Researcher: The target is a HIRAN domain-containing protein from Nitrosospira briensis.

Target sequence: MPLRKNPIPQNVYEWPEHSDEFDIVGELHYQSAIKLLAGANDEHVRSKEYRAFLIPENDNPYDDKAIRVDIEGMVVGYLSREDARSFRRRLGAKKLVNKTTACNAYVTGGRTRNGQKCVYGICLNIKEFGW

Starting minibinder: SSFRHFLIIIDSDGNVTVIELTYREYKRIRRLARDGKLVDDDNYILDQYYDPDAYYLRFRFSDGTTLTFIIIEV

Modelled complex:
Amino acid sequence: MPLRKNPIPQNVYEWPEHSDEFDIVGELHYQSAIKLLAGANDEHVRSKEYRAFLIPENDNPYDDKAIRVDIEGMVVGYLSREDARSFRRRLGAKKLVNKTTACNAYVTGGRTRNGQKCVYGICLNIKEFGW
Amino acid sequence: SSFRHFLIIIDSDGNVTVIELTYREYKRIRRLARDGKLVDDDNYILDQYYDPDAYYLRFRFSDGTTLTFIIIEV
């Protein structure tokens, strides 16, 4: 089955790069897409930086507050329910309600060590929630 | 926030430990579990299950240990 590619958003707000490492969830369901981005199975390949899009998915039948994460037009995961709601508050504070925004991201994991299998993950370089 | 975070550990002998975590502890420990860094080198992830609603994430390790991360919306 070919991977579906979404249109690349244009003219979106860019979140400032932050040293925090903000993990997303659901990557297990998008491993094929993430492997394409990362050049999977080569633990010597340097991790690339990507432009991730944070997309309010208001028509999601399971959670109408979901925030989808796309890289290069491919879904790579979602913010957790908790993080999605916090992120929507952050959008509100910036007067960006329901707007797609972008941030820096990189791929983590995916290496094999002594029989250990690590799945790929996605980390966003935006400020974490909670203190 | 209206979320509470728990980690349930079932070790290889079947002993159960329940730990309430702060948001930041939950995120950090979840990352370490995903990356295989919570266990020694001979113990690796056999499978993962992620609840589509993000309430529930479970890892099963080769030694029989399970880690279950739970978010409760209150």

Modeller: The structures and the shifts in binding are all computed predictions, with no measurement to confirm them.

Researcher: The first trial changes the binder's R to Y at position 24 and Q to M at 48. What do the old residues touch?

Modeller: Their partners are unknown, since the starting design has no reliable placement on the target. The pair is expected to hurt, and the placement stays uncertain.

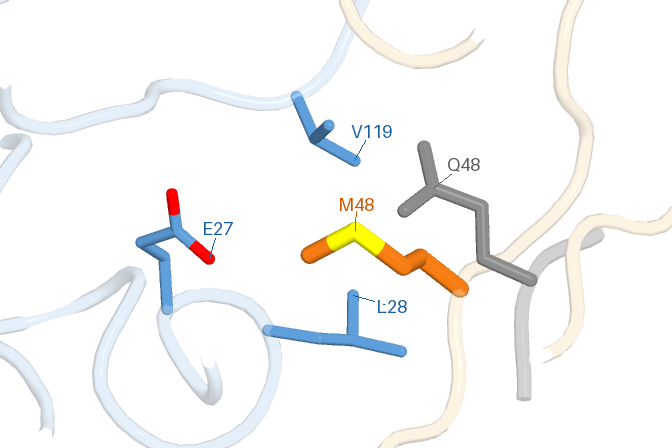
Q to M at position 48, with the old side chain gray, the new one orange, and target E27, L28 and V119 blue. In every panel, a dashed line is a polar contact in that particular model; the text follows the consensus of the predictions, so the two can differ.

Researcher: What about R to M at position 24, in the helix, and Y to A at 50, in the third strand?

Modeller: That is also a predicted loss, with no dependable structure to explain it.

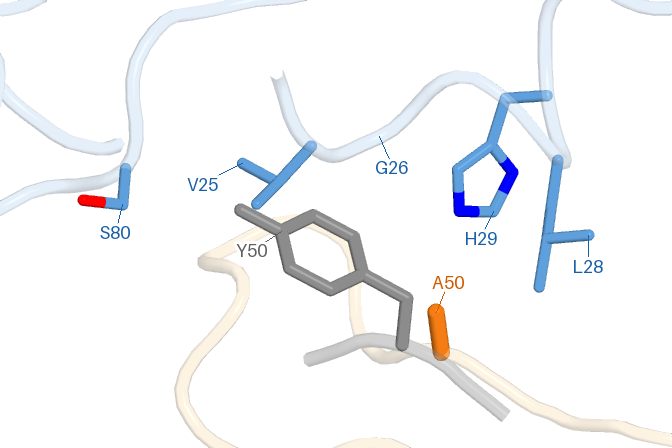
Y to A at position 50, with target V25, G26, L28 and H29.

Researcher: Next come Y to F at position 23, K to N at 27, R to H at 30 and Y to E at 55.

Modeller: Three lie in the helix and the last in the fourth strand. Together they are predicted to be harmful, and the binder remains unplaced.

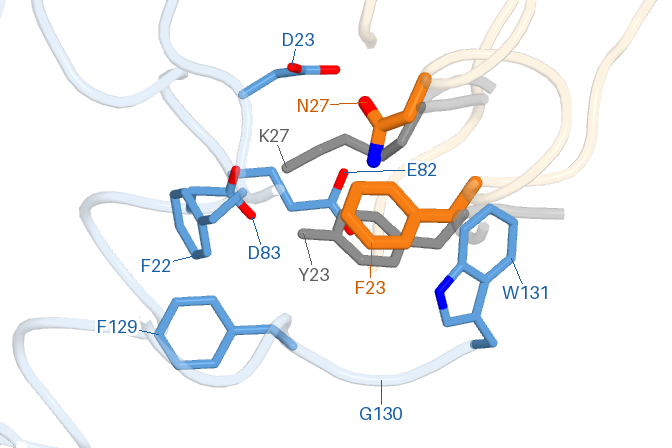
Y to F at position 23 and K to N at 27, with target D23, E82, D83 and F129.

Researcher: And K to M at position 27, Y to A at 44, A to L at 54 and E to Q at 73?

Modeller: These are predicted to be harmless but bring no gain, so they are not kept. A placement does emerge, with binder M27 against target D23 and V25, and binder Q73 grazing target R81.

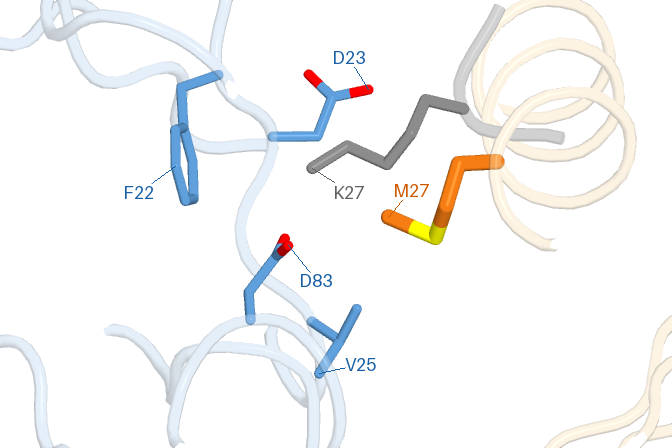
K to M at position 27, with target F22, D23, V25 and D83.

Researcher: How about F to L at position 3, in a loop, and Y to R at 23?

Modeller: Replacing these two aromatics is expected to hurt, though no trustworthy contacts show why. The start remains the working design.

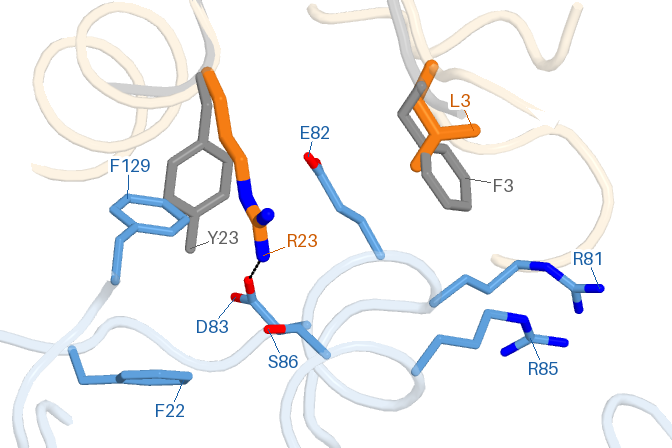
Y to R at position 23 and F to L at 3, with target R81, E82, D83 and R85.

Researcher: Now S to E at position 2, R to E at 24, K to L at 37 and L to I at 46.

Modeller: This set is a predicted gain and becomes the working design, now with a defined placement. Binder L37 rests on target R113, while binder E2 and I46 brush target R85 and Q116 respectively. Binder E24 sits near target E128, normally a repulsive pairing. No single change can take the credit.

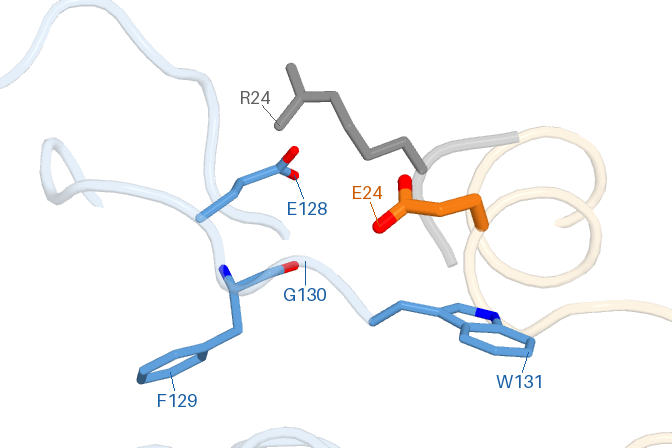
R to E at position 24, with target E128, F129, G130 and W131.

Researcher: From there, what of S to R at position 1, G to A at 36, I to V at 45 and P to G at 52?

Modeller: Binder S1 hydrogen-bonds to target E82, and the G36 backbone to target R113. I45 grazes target Q116, and P52 has no steady partner. The set is expected to hurt. The placement becomes uncertain, perhaps because those loop bonds are disturbed.

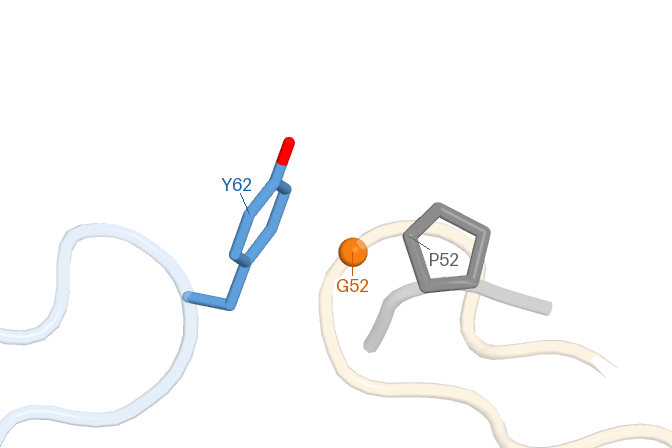
P to G at position 52, overlaid on the earlier design's placement, with target Y62.

Researcher: And Y to H at position 23 with P to F at 52?

Modeller: Binder Y23 hydrogen-bonds to target S80 and D83 and lies against E82 and D83. The pair is predicted to be harmful. H23 contacts only target E82, suggesting histidine is too short to replace tyrosine. F52 gains packing on target Y62 and Y78, apparently without compensating.

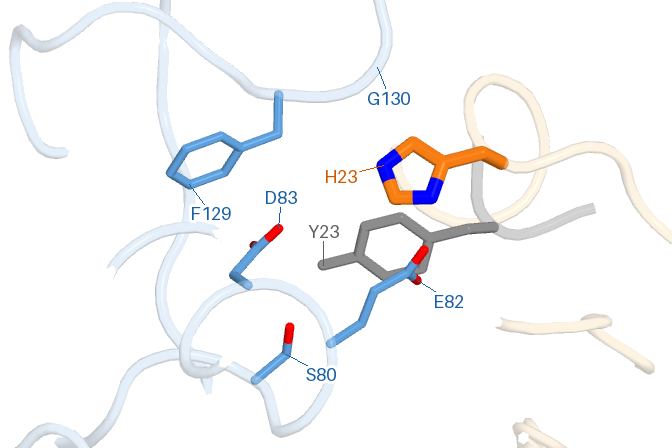
Y to H at position 23, with target S80, E82 and D83.

Researcher: What about E to Y at position 2 and L to E at 32?

Modeller: Binder E2 only skims target R85, and L32 has no lasting contact. The result is a predicted loss. Neither new residue engages the target, so the effect may be indirect: binder Y23 loses its bond to target S80, and binder R30 its salt bridge to target E27.

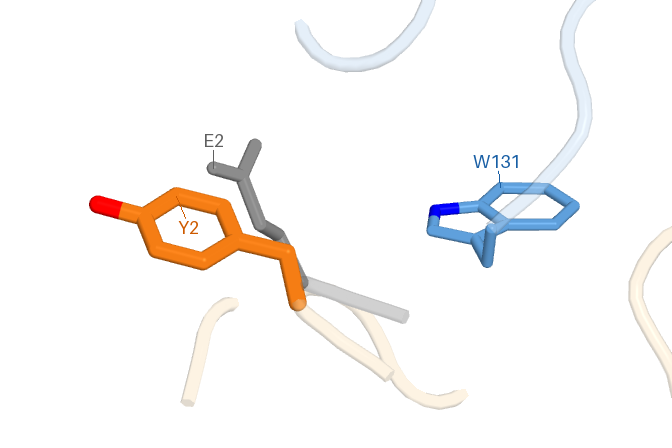
E to Y at position 2, with the old binder overlaid on the new placement and target W131 shown.

Researcher: Next are R to K at position 34 and I to T at 46.

Modeller: Binder R34 forms a salt bridge with target D23 and touches G121, while I46 brushes target Q116. The changes are expected to hurt. K34 still pairs with target D23 and adds E27, and the T46 backbone bonds to target Q116. The cost may lie elsewhere, as binder Y23, R30 and Y44 each lose a contact.

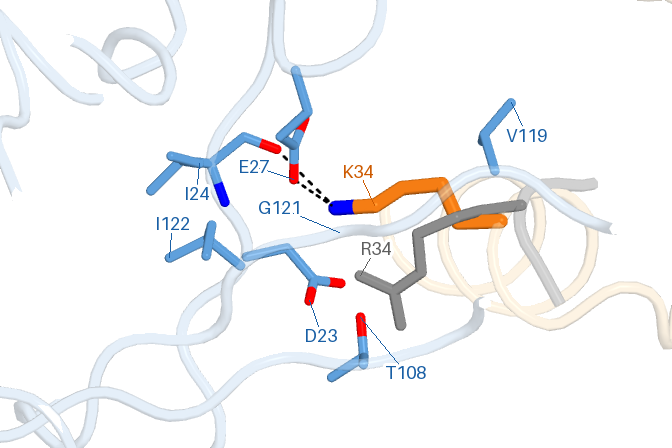
R to K at position 34, with target D23, I24, E27 and G121.

Researcher: How do F to R at position 3 and Y to F at 50 fare?

Modeller: Binder F3 lies across target R81, E82 and R85. Y50 nestles against target G26, L28 and H29, hydrogen-bonding to the G26 backbone. The predicted loss is large, and no reliable placement remains. Arginine beside two target arginines could be repelled, and phenylalanine lacks tyrosine's hydroxyl, so either change may be responsible.

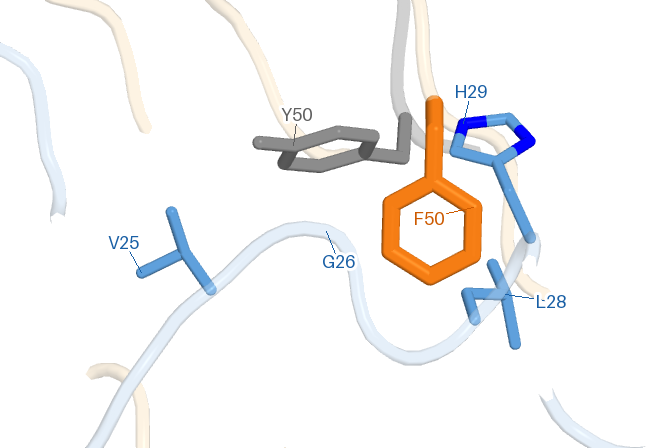
Y to F at position 50, overlaid on the earlier design's placement, with target V25, G26, L28 and H29.

Researcher: And Y to F at position 23 with E to D at 24?

Modeller: Binder Y23 has its bonds to target S80 and D83, and E24 neighbours target E128. This is predicted to be very harmful, leaving the placement unresolved. Losing the hydroxyl is a plausible cause, consistent with the histidine trial, although neither trial changes position 23 alone.

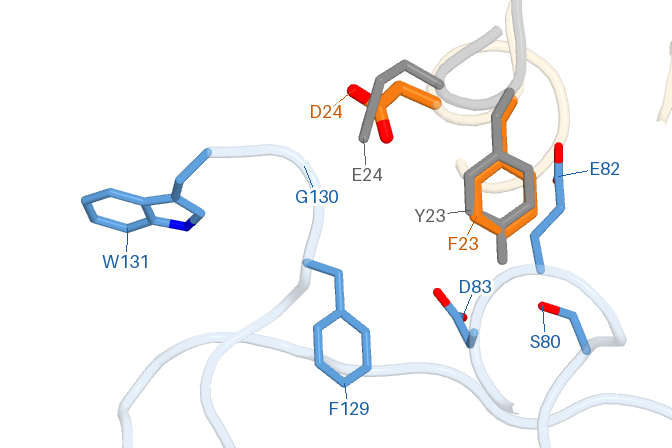
Y to F at position 23 and E to D at 24, with target S80, E82, D83 and F129.

Researcher: What about Q to Y at position 48 and P to G at 52?

Modeller: Binder Q48 leans on target L28, while P52 has no stable contact. The pair is expected to help greatly and enters the working design. Y48 spans target L28 and V119, plausibly covering more hydrophobic surface. G52 grazes target R81 and may free the loop, where binder D53 now forms a salt bridge with that arginine. The same glycine appears in an earlier losing set, so its contribution is unclear.

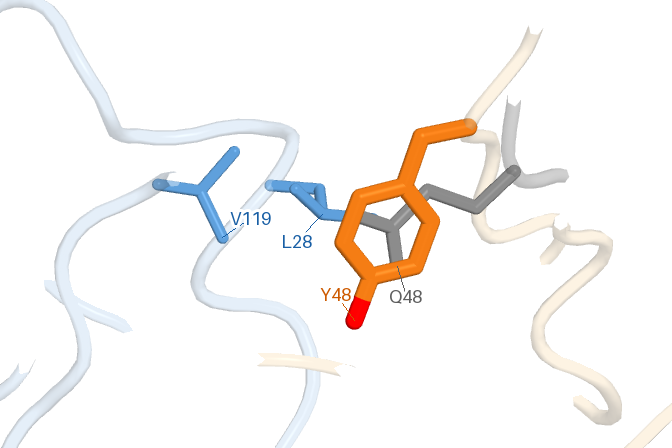
Q to Y at position 48, with target L28 and V119.

Researcher: Then Y to F at position 48 and D to Y at 53?

Modeller: Those residues make the hydrophobic contact and salt bridge just described. Replacing them is predicted to be helpful, and both changes are carried forward. F48 still covers target L28 and V119, suggesting the hydroxyl is dispensable here. Y53 trades the salt bridge for packing against target R81, whose flat charged group can suit an aromatic ring.

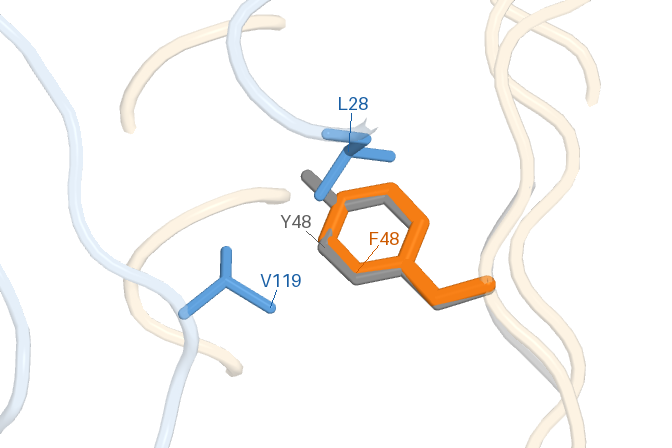
Y to F at position 48, with target L28 and V119.

Researcher: What happens with K to E at position 27 and E to D at 73?

Modeller: Binder K27 forms a salt bridge with target E128. E73, in the fifth strand, hydrogen-bonds to the backbone of target R81 and E82. This is a large predicted loss, with no credible placement. The reversed charge probably repels target E128, and aspartate may be too short for those backbone bonds.

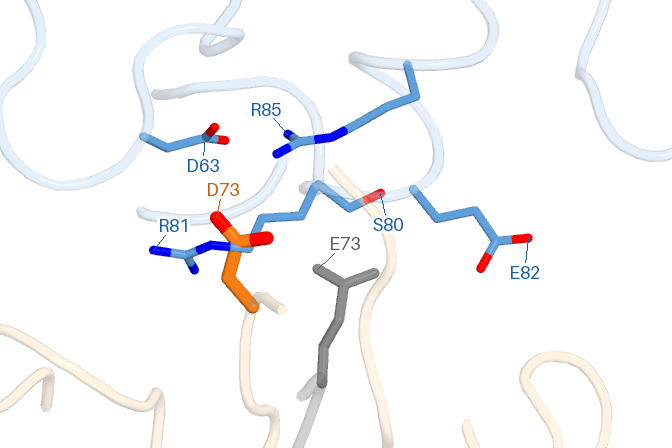
E to D at position 73, overlaid on the earlier design's placement, with target R81, E82 and R85.

Researcher: And R to F at position 30 with Y to I at 50?

Modeller: Binder R30 bonds to the backbone of target D23 and touches V25, while Y50 covers target V25, G26 and L28. The pair is expected to hurt badly. F30 keeps the packing but cannot make that bond. I50 loses target V25 and a backbone bond to H29, and binder Y55 loses contacts with target V25 and E27, suggesting the whole patch loosens.

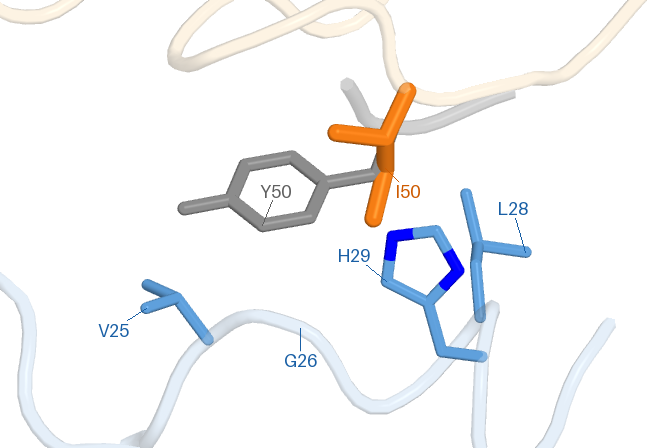
Y to I at position 50, with target V25, G26, L28 and H29.

Researcher: How about L to D at position 37 and Y to R at 55?

Modeller: Binder L37 now only grazes target R113. Y55 sits against target V25, E27 and L28, hydrogen-bonding to E27 and the G26 backbone. The changes are predicted to be very harmful, and the placement becomes unreliable. Tyrosine's mix of packing and polar bonds seems the greater sacrifice.

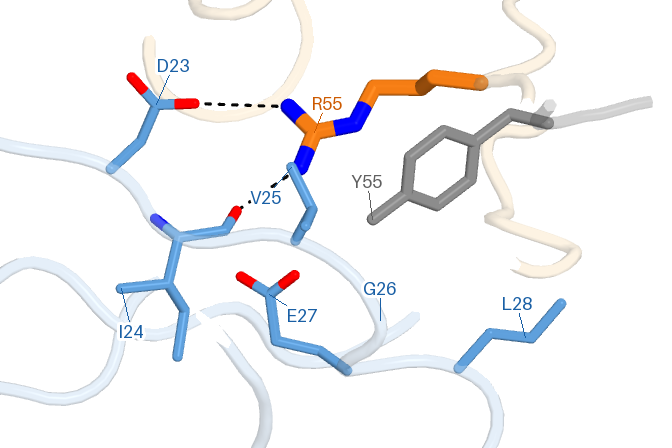
Y to R at position 55, with target V25, G26, E27 and L28.

Researcher: And R to A at position 34 with I to V at 45?

Modeller: Binder R34 pairs with target D23, bonds to T108 and rests on V119. The I45 backbone bonds to target Q116. This is a predicted loss. V45 keeps its bond, but A34 merely brushes target C118 and V119, making the missing arginine the likelier cause.

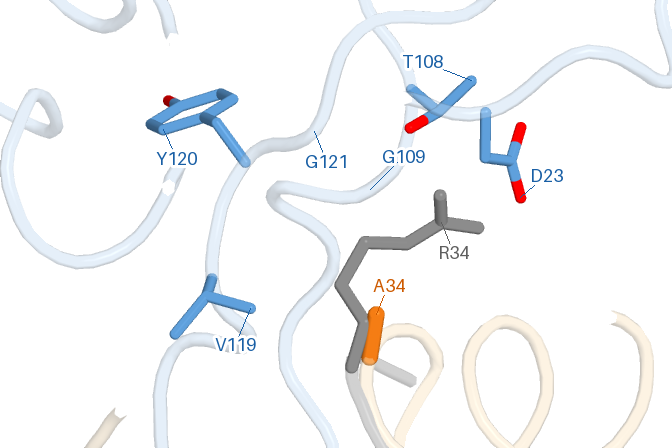
R to A at position 34, with target D23, T108 and V119.

Researcher: Which design comes out best overall?

Modeller: The working design carrying E2, E24, L37, I46, F48, G52 and Y53. It has a confidently modelled interface and is predicted to bind far better than the start.

Its sequence: SEFRHFLIIIDSDGNVTVIELTYEEYKRIRRLARDGLLVDDDNYIIDFYYDGYAYYLRFRFSDGTTLTFIIIEV

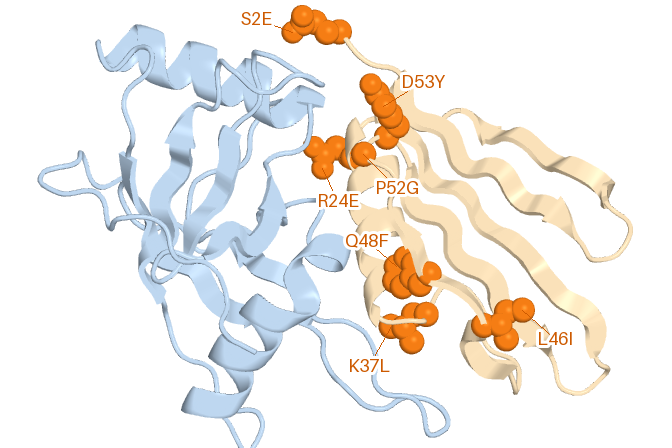
The whole final complex, with the target pale blue, the binder pale orange and side chains that differ from the start as orange spheres.

Researcher: So what does this target want from a binder?

Modeller: The predictions favor aromatics at binder positions 48, 50 and 55, covering the target's V25 to H29 stretch and V119. Phenylalanine serves at 48, while tyrosine looks preferable at the other two. Binder F3 and Y53 add rings against target R81, and binder Y23 and E73 supply hydrogen bonds along target S80 to D83.

They also favor long, positive helix side chains: binder K27 for target E128, and arginines at 30, 31 and 34 around target D23. The binder's backbone at 36, 39, 43 and 45 holds the target's R113 to Q116 loop.

They disfavor removing the hydroxyl at binder position 23, reversing the charge at 27, shortening 34 or 73, and replacing the rings at 3, 50 or 55. Every trial combines changes, so each of these preferences remains an inference.